Student: The target is a HEPN domain-containing protein from Polyangiaceae, with this sequence: MARSSALTLSTKAADLLSAALRHVRDAEHLLDPAAGYTSPDQAYHLAGYGPECARKATVSLRWLDQAIGHGVETSAADVTAFMLDLDPLARRYDVPMDAARCSALSAWRVEARYQRTGARSRSEAQALCQEAREVVDSVAVALWADGRIAEGHTPW

The starting binder is a nanobody: QVQLVESGGGLVQPGGSLRLSCAASGFTLSDQPMSWVRQAPGEGFEWVSSINRKGRDRDGDSAKGRFTTSRDDAKNTLYLQMSNLQPEDTGVYYCATLNHGTGKPYFFSWGQGTQVTVSS

The two are predicted to dock like this:
Amino acid sequence: MARSSALTLSTKAADLLSAALRHVRDAEHLLDPAAGYTSPDQAYHLAGYGPECARKATVSLRWLDQAIGHGVETSAADVTAFMLDLDPLARRYDVPMDAARCSALSAWRVEARYQRTGARSRSEAQALCQEAREVVDSVAVALWADGRIAEGHTPW
Amino acid sequence: QVQLVESGGGLVQPGGSLRLSCAASGFTLSDQPMSWVRQAPGEGFEWVSSINRKGRDRDGDSAKGRFTTSRDDAKNTLYLQMSNLQPEDTGVYYCATLNHGTGKPYFFSWGQGTQVTVSS
């Protein structure tokens, strides 16, 4: 039956999920001493996009968030509340990122891309990567288990 | 070599309870999120619940309020406590995780499942 394909992620949503997994993987690589080059600042910056991309992959009202082009500049709490009010699928896959669960993620801001070299320690970047991995993995497993990731479009 | 082995399924009457186990080897359960998924006869997979690294769980819509996911780190074992079971909970239950270790492609690991049958 092809009914599950009607519930699968759009191409743009599948791309966002793929990007979410990549951001976390690349961030972790930048903290790996065996890689020969490390950058806690860039690892910190990249890891924060993981959960954002994963959350956006669950939104069926994608045009709304994408149309403003600056959804990242709105506080995460405001964007989350708006999406959860309007989008039942986003509500199903929401992973809470409040300060009690995700202290590093709750403090992350996209403006990290402007910070001086050396602004982020290895331990700060590691903490963010760990939280980002939990969020991204949780979303990915839930989407896969519900049949929303079409065969041939898996991001892994 | 990641391995997940589910157990604890069986036949139970409506309203009954079961506790499923998932023994993990090849990795430490507390290092990554774990999920329970299920497959009813003739249907696709449905997400049941997840537990994060810190031990906090989240349920899917159909399991909300009736199932609790936990783990025992000393035994490297994940649990699903199911209560007030109904016939629509019948299916094969799997534990699953997304494995994304050192530099290799991501892949899902899951066990062979344990059958839960709810009927009178």

With each chain numbered sequentially, rather than by an antibody scheme, where do they meet?

Tutor: Mainly along the target's helical stretch from Q130 to D146, which is charged around R133, E134 and D137 and more hydrophobic around V141, W144 and A145. The target's L21, R25, V95, R101 and W156 flank it. The nanobody uses all three CDR loops and part of its framework. Every structure and binding effect here is computed, and would take experiments to confirm.

Student: I'm worried that the binder mutation H100→E might wreck binding. Should I be?

Tutor: Yes, binding is predicted to worsen. In CDR3, H100 packs against the target's R133 and hydrogen-bonds to both R133 and D137. With glutamate, the complex has no reliable predicted arrangement. A negative charge might suit the arginine, but it probably repels the aspartate.

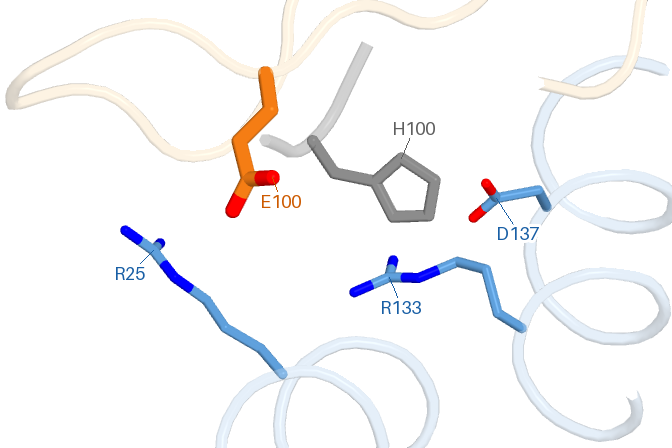
H100→E near the target's R25, R133 and D137, with the old side chain gray, the new one orange and target residues blue. Each close-up shows one of several predicted models, with close polar atoms joined by dashes; some don't hold up in repeat predictions, and the text doesn't count them.

Student: My colleague thinks the S35→D candidate binds more poorly than the running best. Is that true?

Tutor: Yes, the prediction agrees. S35, in CDR1, only grazes the target's V141, and aspartate leaves the binder's placement uncertain. Burying a charge beside a hydrophobic side chain is a plausible cost.

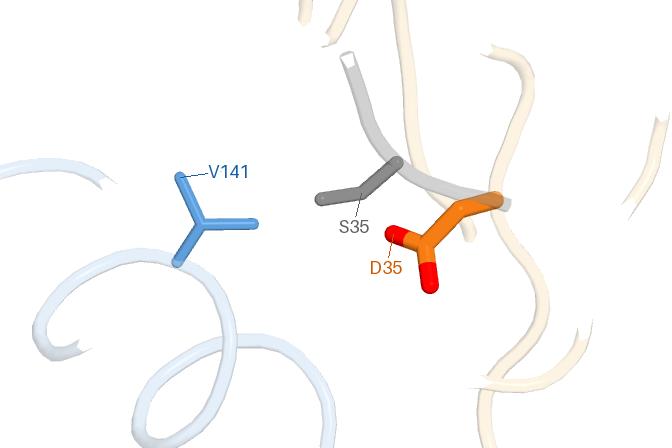
S35→D beside the target's V141.

Student: Predict which way Y106→H shifts affinity.

Tutor: Downward; affinity likely drops. This CDR3 tyrosine hydrogen-bonds to the backbone of the target's L21 and lies against L21, R25 and W156. The histidine candidate has no trustworthy pose. Its shorter ring probably cannot reproduce those contacts, and nothing else changes to compensate.

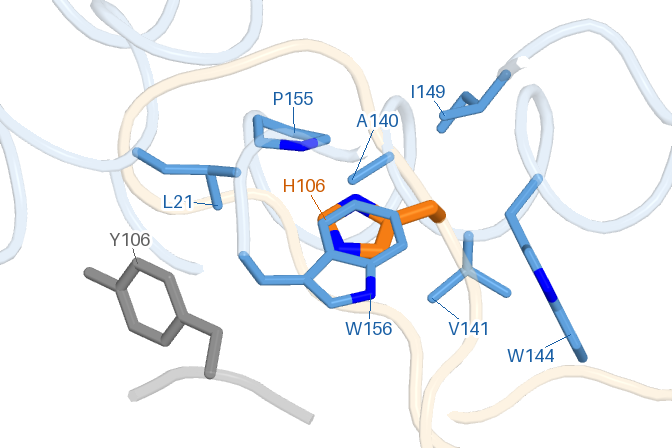
Y106→H laid onto the earlier design's pose, with target residues including L21, W144 and W156.

Student: Should I worry that G103→P might spoil binding?

Tutor: Yes, weaker binding is expected, and the docking becomes uncertain. G103 has no lasting contact with the target, so contacts don't explain this. Proline restricts the backbone far more than glycine does, which may disturb the shape of CDR3.

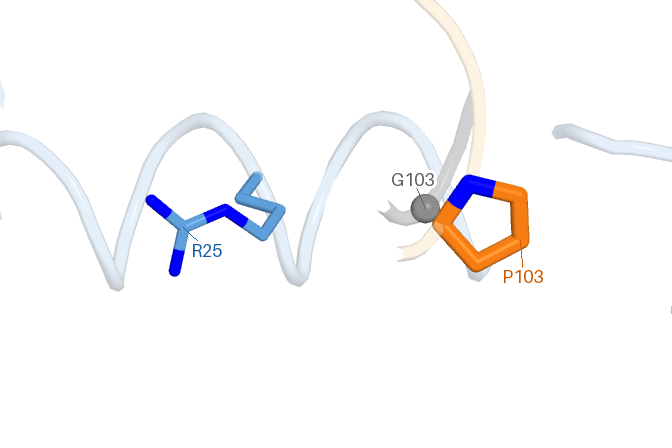
G103→P near the target's R25.

Student: Is my colleague right that L98→Y binds more poorly than the running best?

Tutor: Yes, according to the prediction. L98, in CDR3, rests against the target's D137 and W156, whereas tyrosine yields no dependable model of the complex. The surroundings are largely hydrophobic, so its hydroxyl may be hard to accommodate.

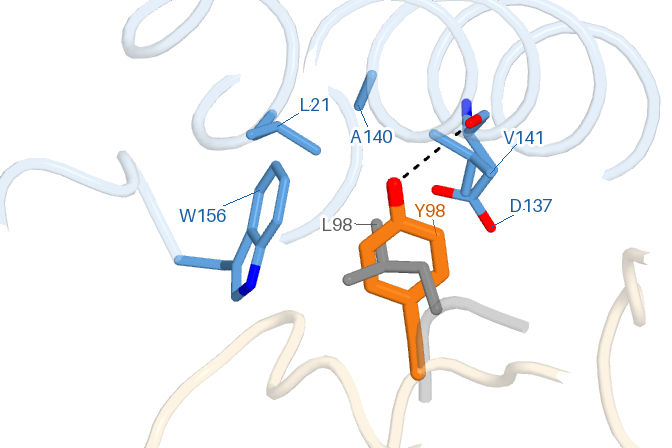
L98→Y among the target's L21, D137, A140, V141 and W156.

Student: In which direction does F108→W move affinity?

Tutor: Downward, in the prediction. F108, late in CDR3, nestles against the target's V141, W144 and W156. With tryptophan, the binder cannot be placed with confidence. It is also hydrophobic, but its double ring may be too bulky here.

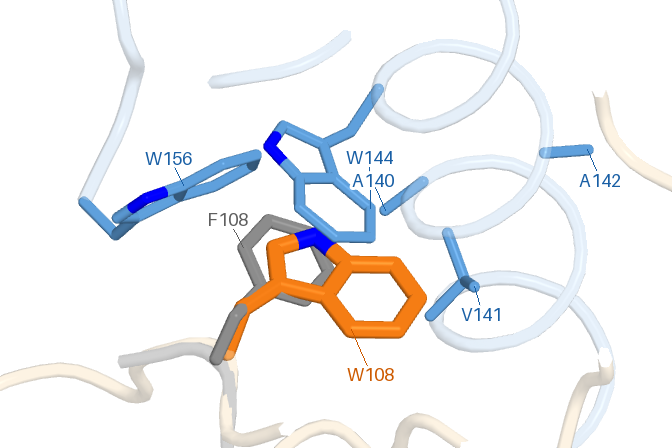
F108→W laid onto the earlier design's pose, with target residues including V141, W144 and W156.

Student: I'm worried about F108→Y. Should I be?

Tutor: Yes, modelled binding weakens, and no clear pose emerges. Tyrosine adds only a hydroxyl, but among the target's valine and tryptophans that group may lack both room and a hydrogen-bond partner.

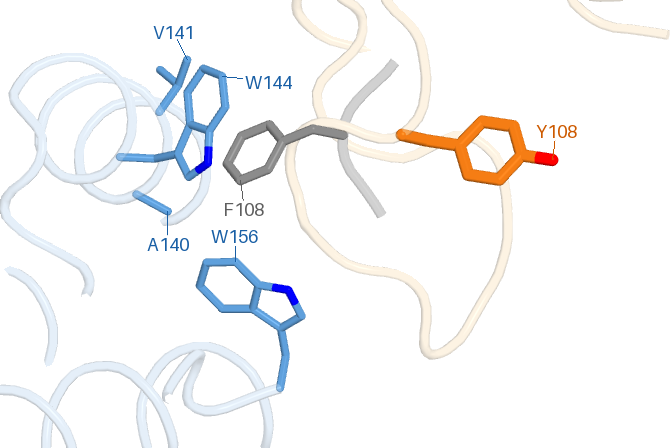
F108→Y facing the target's A140, V141, W144 and W156.

Student: My colleague expects L98→D to bind more poorly than the running best. Does it?

Tutor: It is predicted to, with no settled binding geometry. Where leucine offers a nonpolar surface to the target's W156 and D137, aspartate would bring a negative charge, probably unwelcome beside either.

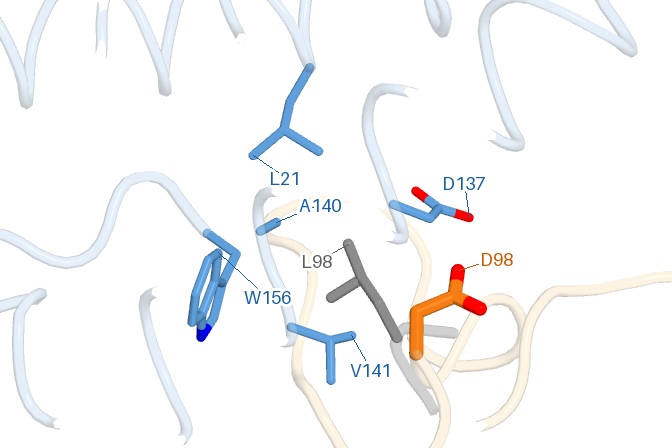
L98→D laid onto the earlier design's pose, with target residues including D137 and W156.

Student: Predict the direction for L98→V.

Tutor: Affinity likely falls, and the pose is again doubtful. Valine is nonpolar but shorter than leucine, and may not reach the target's D137 and W156. Hydrophobicity alone seems insufficient.

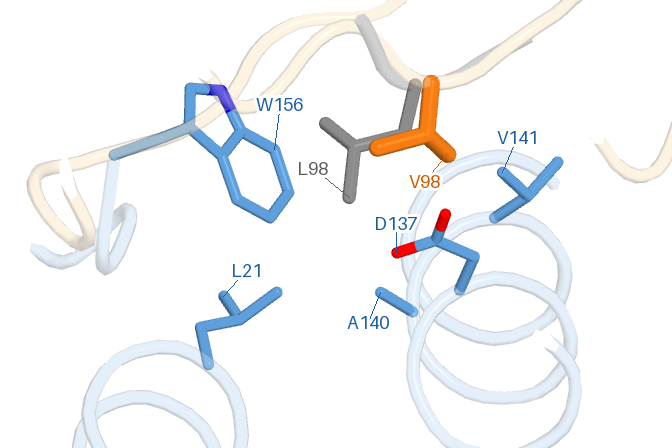
L98→V laid onto the earlier design's pose, with target residues including D137, V141 and W156.

Student: Might F108→N wreck binding?

Tutor: It is predicted to weaken it, leaving no convincing pose. A small polar amide is probably a poor substitute for phenylalanine against the target's V141, W144 and W156. The starting design remains the running best.

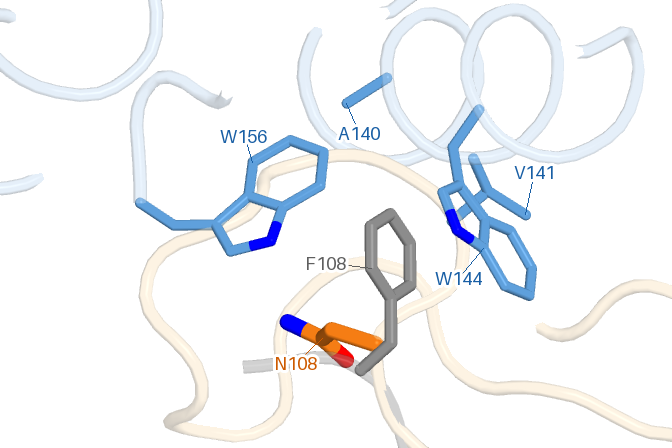
F108→N laid onto the earlier design's pose, with the target's A140, V141, W144 and W156.

Student: Is it true, as my colleague thinks, that Q32→K binds more poorly than the running best?

Tutor: No, it is predicted to bind far more strongly. Neither glutamine nor lysine at this CDR1 position keeps a contact with the target, so direct contacts don't explain the gain. Elsewhere, the binder's framework W47 gains packing and a backbone hydrogen bond with the target's R92, while the binder's P33 loses touch with D137. Lysine might complement the acidic helix from a distance or shift how the binder sits. This candidate becomes the running best.

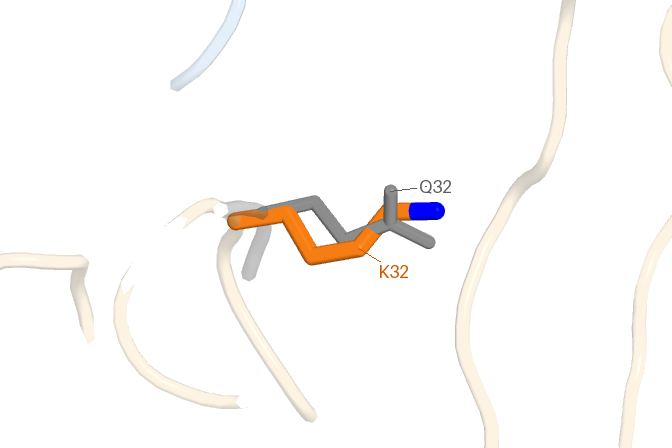
Q32→K, with no target residue close enough to be drawn.

Student: On that background, which way does H100→E shift affinity?

Tutor: Sharply downward, in the prediction. Here H100 packs against and hydrogen-bonds to the target's R133, and glutamate again leaves the complex unresolved. Histidine no longer bonds to D137, but that aspartate and the target's E28 are nearby and may repel another acid. We keep histidine.

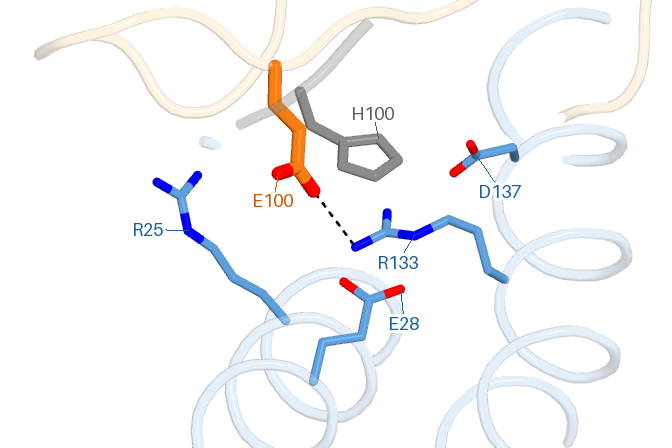
H100→E among the target's R25, E28, R133 and D137.

Student: I'm worried N52→F might damage binding. Should I be?

Tutor: No, it is predicted to enhance it. In CDR2, asparagine packs only against the target's E134, while phenylalanine also reaches V95 and S138. The ring probably fills space between the helix and the neighbouring loop, burying more nonpolar surface. The binder's Y106 also comes to rest on R133. This mutation joins Q32→K in the running best.

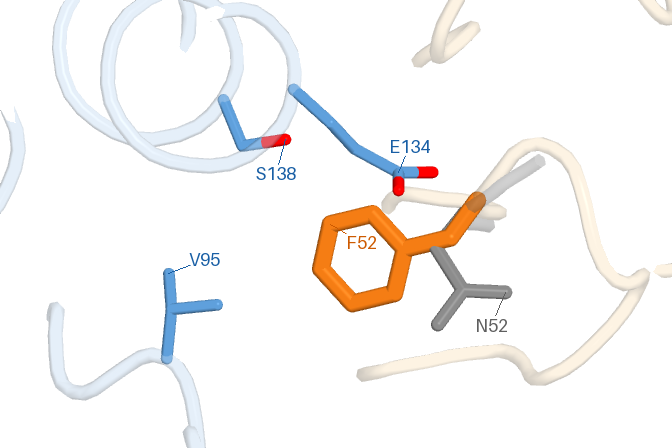
N52→F with the target's V95, E134 and S138.

Student: My colleague thinks P33→A/R53→S/F108→I binds more poorly than the running best. Is that so?

Tutor: No, predicted binding is stronger. In CDR1, alanine keeps proline's contact with the target's E134. In CDR2, serine retains the backbone hydrogen bond to E134 and replaces arginine's packing with hydrogen bonds to Q130 and E134. Isoleucine at 108 gives up V141 but holds W144 and W156, which fits a preference for a nonpolar side chain of moderate size. The binder's F52 also reaches V135, and its D61 forms a salt bridge with R92. No single mutation can take the credit, and all three carry forward.

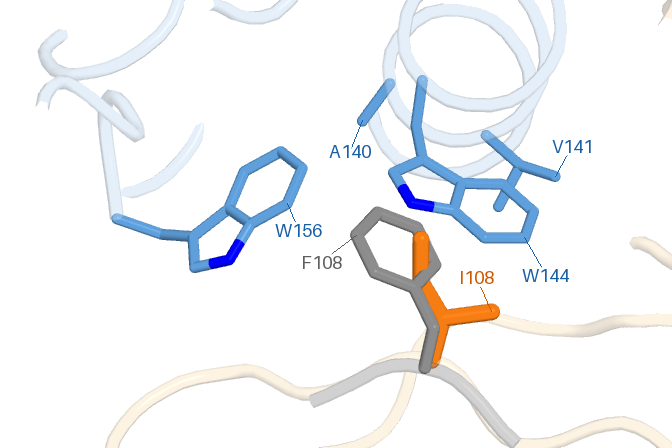
F108→I facing the target's A140, V141, W144 and W156.

Student: Predict how D59→S/L98→F/Y106→K shifts affinity.

Tutor: In neither direction; affinity is likely about the same. D59, in CDR2, only brushes the target's P96, and serine makes no lasting contact. L98 by now touches only D137, while phenylalanine also reaches L21, A140, V141 and W156, so a ring without a hydroxyl appears to fit. Lysine at 106 loses all of tyrosine's contacts with L21, R25, R133 and W156.

Elsewhere, the binder gains hydrogen bonds to the target's A145, Y93 and D137, but loses its D61 salt bridge and the bond from its K104 backbone to R25. Gains at 98 may offset losses at 106, though this candidate cannot separate them. The running best stays.

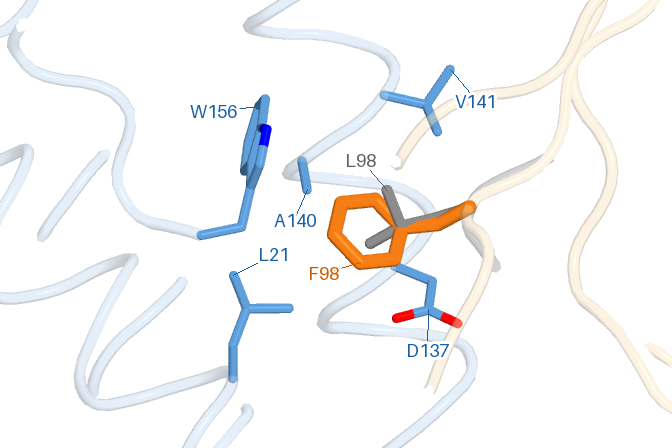
L98→F among the target's L21, D137, A140, V141 and W156.

Student: Should I worry that T97→V might hurt binding?

Tutor: No, predicted binding is about unchanged. T97, at the base of CDR3, barely meets the target's V141, and the similarly shaped valine has no persistent contact. The binder's E46 and R58 gain hydrogen bonds to the target's backbone, while its R56 approaches the like-charged R101. The position seems to contribute little directly, and threonine stays.

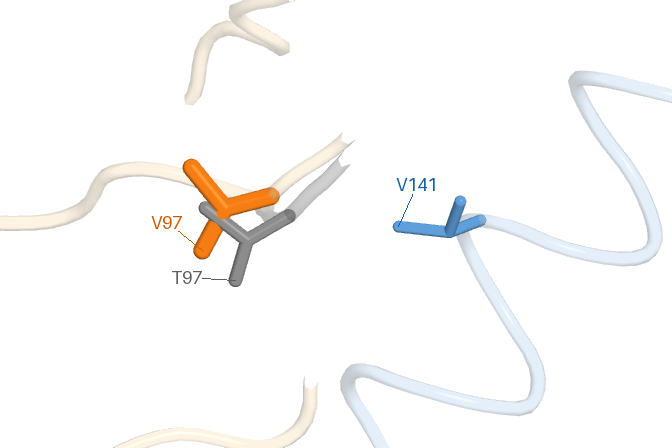
T97→V beside the target's V141.

Student: Which design is best overall?

Tutor: The one carrying Q32→K/P33→A/N52→F/R53→S/F108→I. It is predicted to bind far better than the start, with a confidently modelled interface. Its sequence is: QVQLVESGGGLVQPGGSLRLSCAASGFTLSDKAMSWVRQAPGEGFEWVSSIFSKGRDRDGDSAKGRFTTSRDDAKNTLYLQMSNLQPEDTGVYYCATLNHGTGKPYFISWGQGTQVTVSS

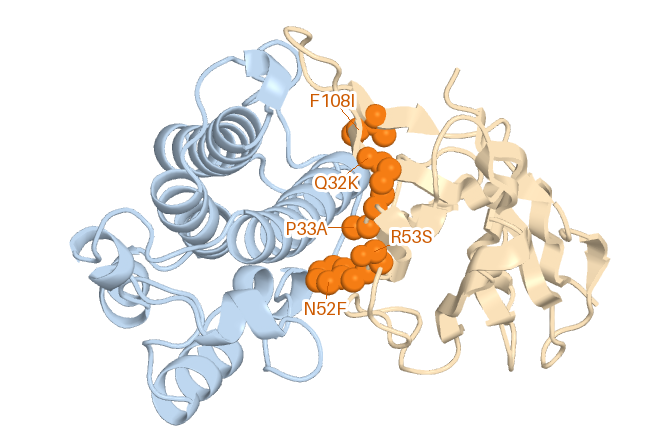
The whole final complex, with the target pale blue, the binder pale orange and side chains that differ from the start as orange spheres.

Student: So what does this target want from a binder?

Tutor: The predictions favor nonpolar side chains that fit its hydrophobic patches: phenylalanine at binder position 52 against the target's V95 and V135, and isoleucine or phenylalanine at 108 against W144 and W156. Position 98 suits leucine, and perhaps phenylalanine, seen only alongside other mutations.

Around the target's charged helix, they favor H100 bonding to R133 and Y106 spanning L21, R25, R133 and W156. S53 bonds to Q130 and E134, though its own contribution is not isolated. K32 is favored without touching the target. The binder's framework completes the modelled interface, with V37, F45 and W110 covering the target's W144 and A145, and W47 and D61 engaging R92.

The predictions disfavor acids at binder positions 35, 98 and 100, proline at 103, histidine at 106, valine or tyrosine at 98, and polar or oversized side chains at 108.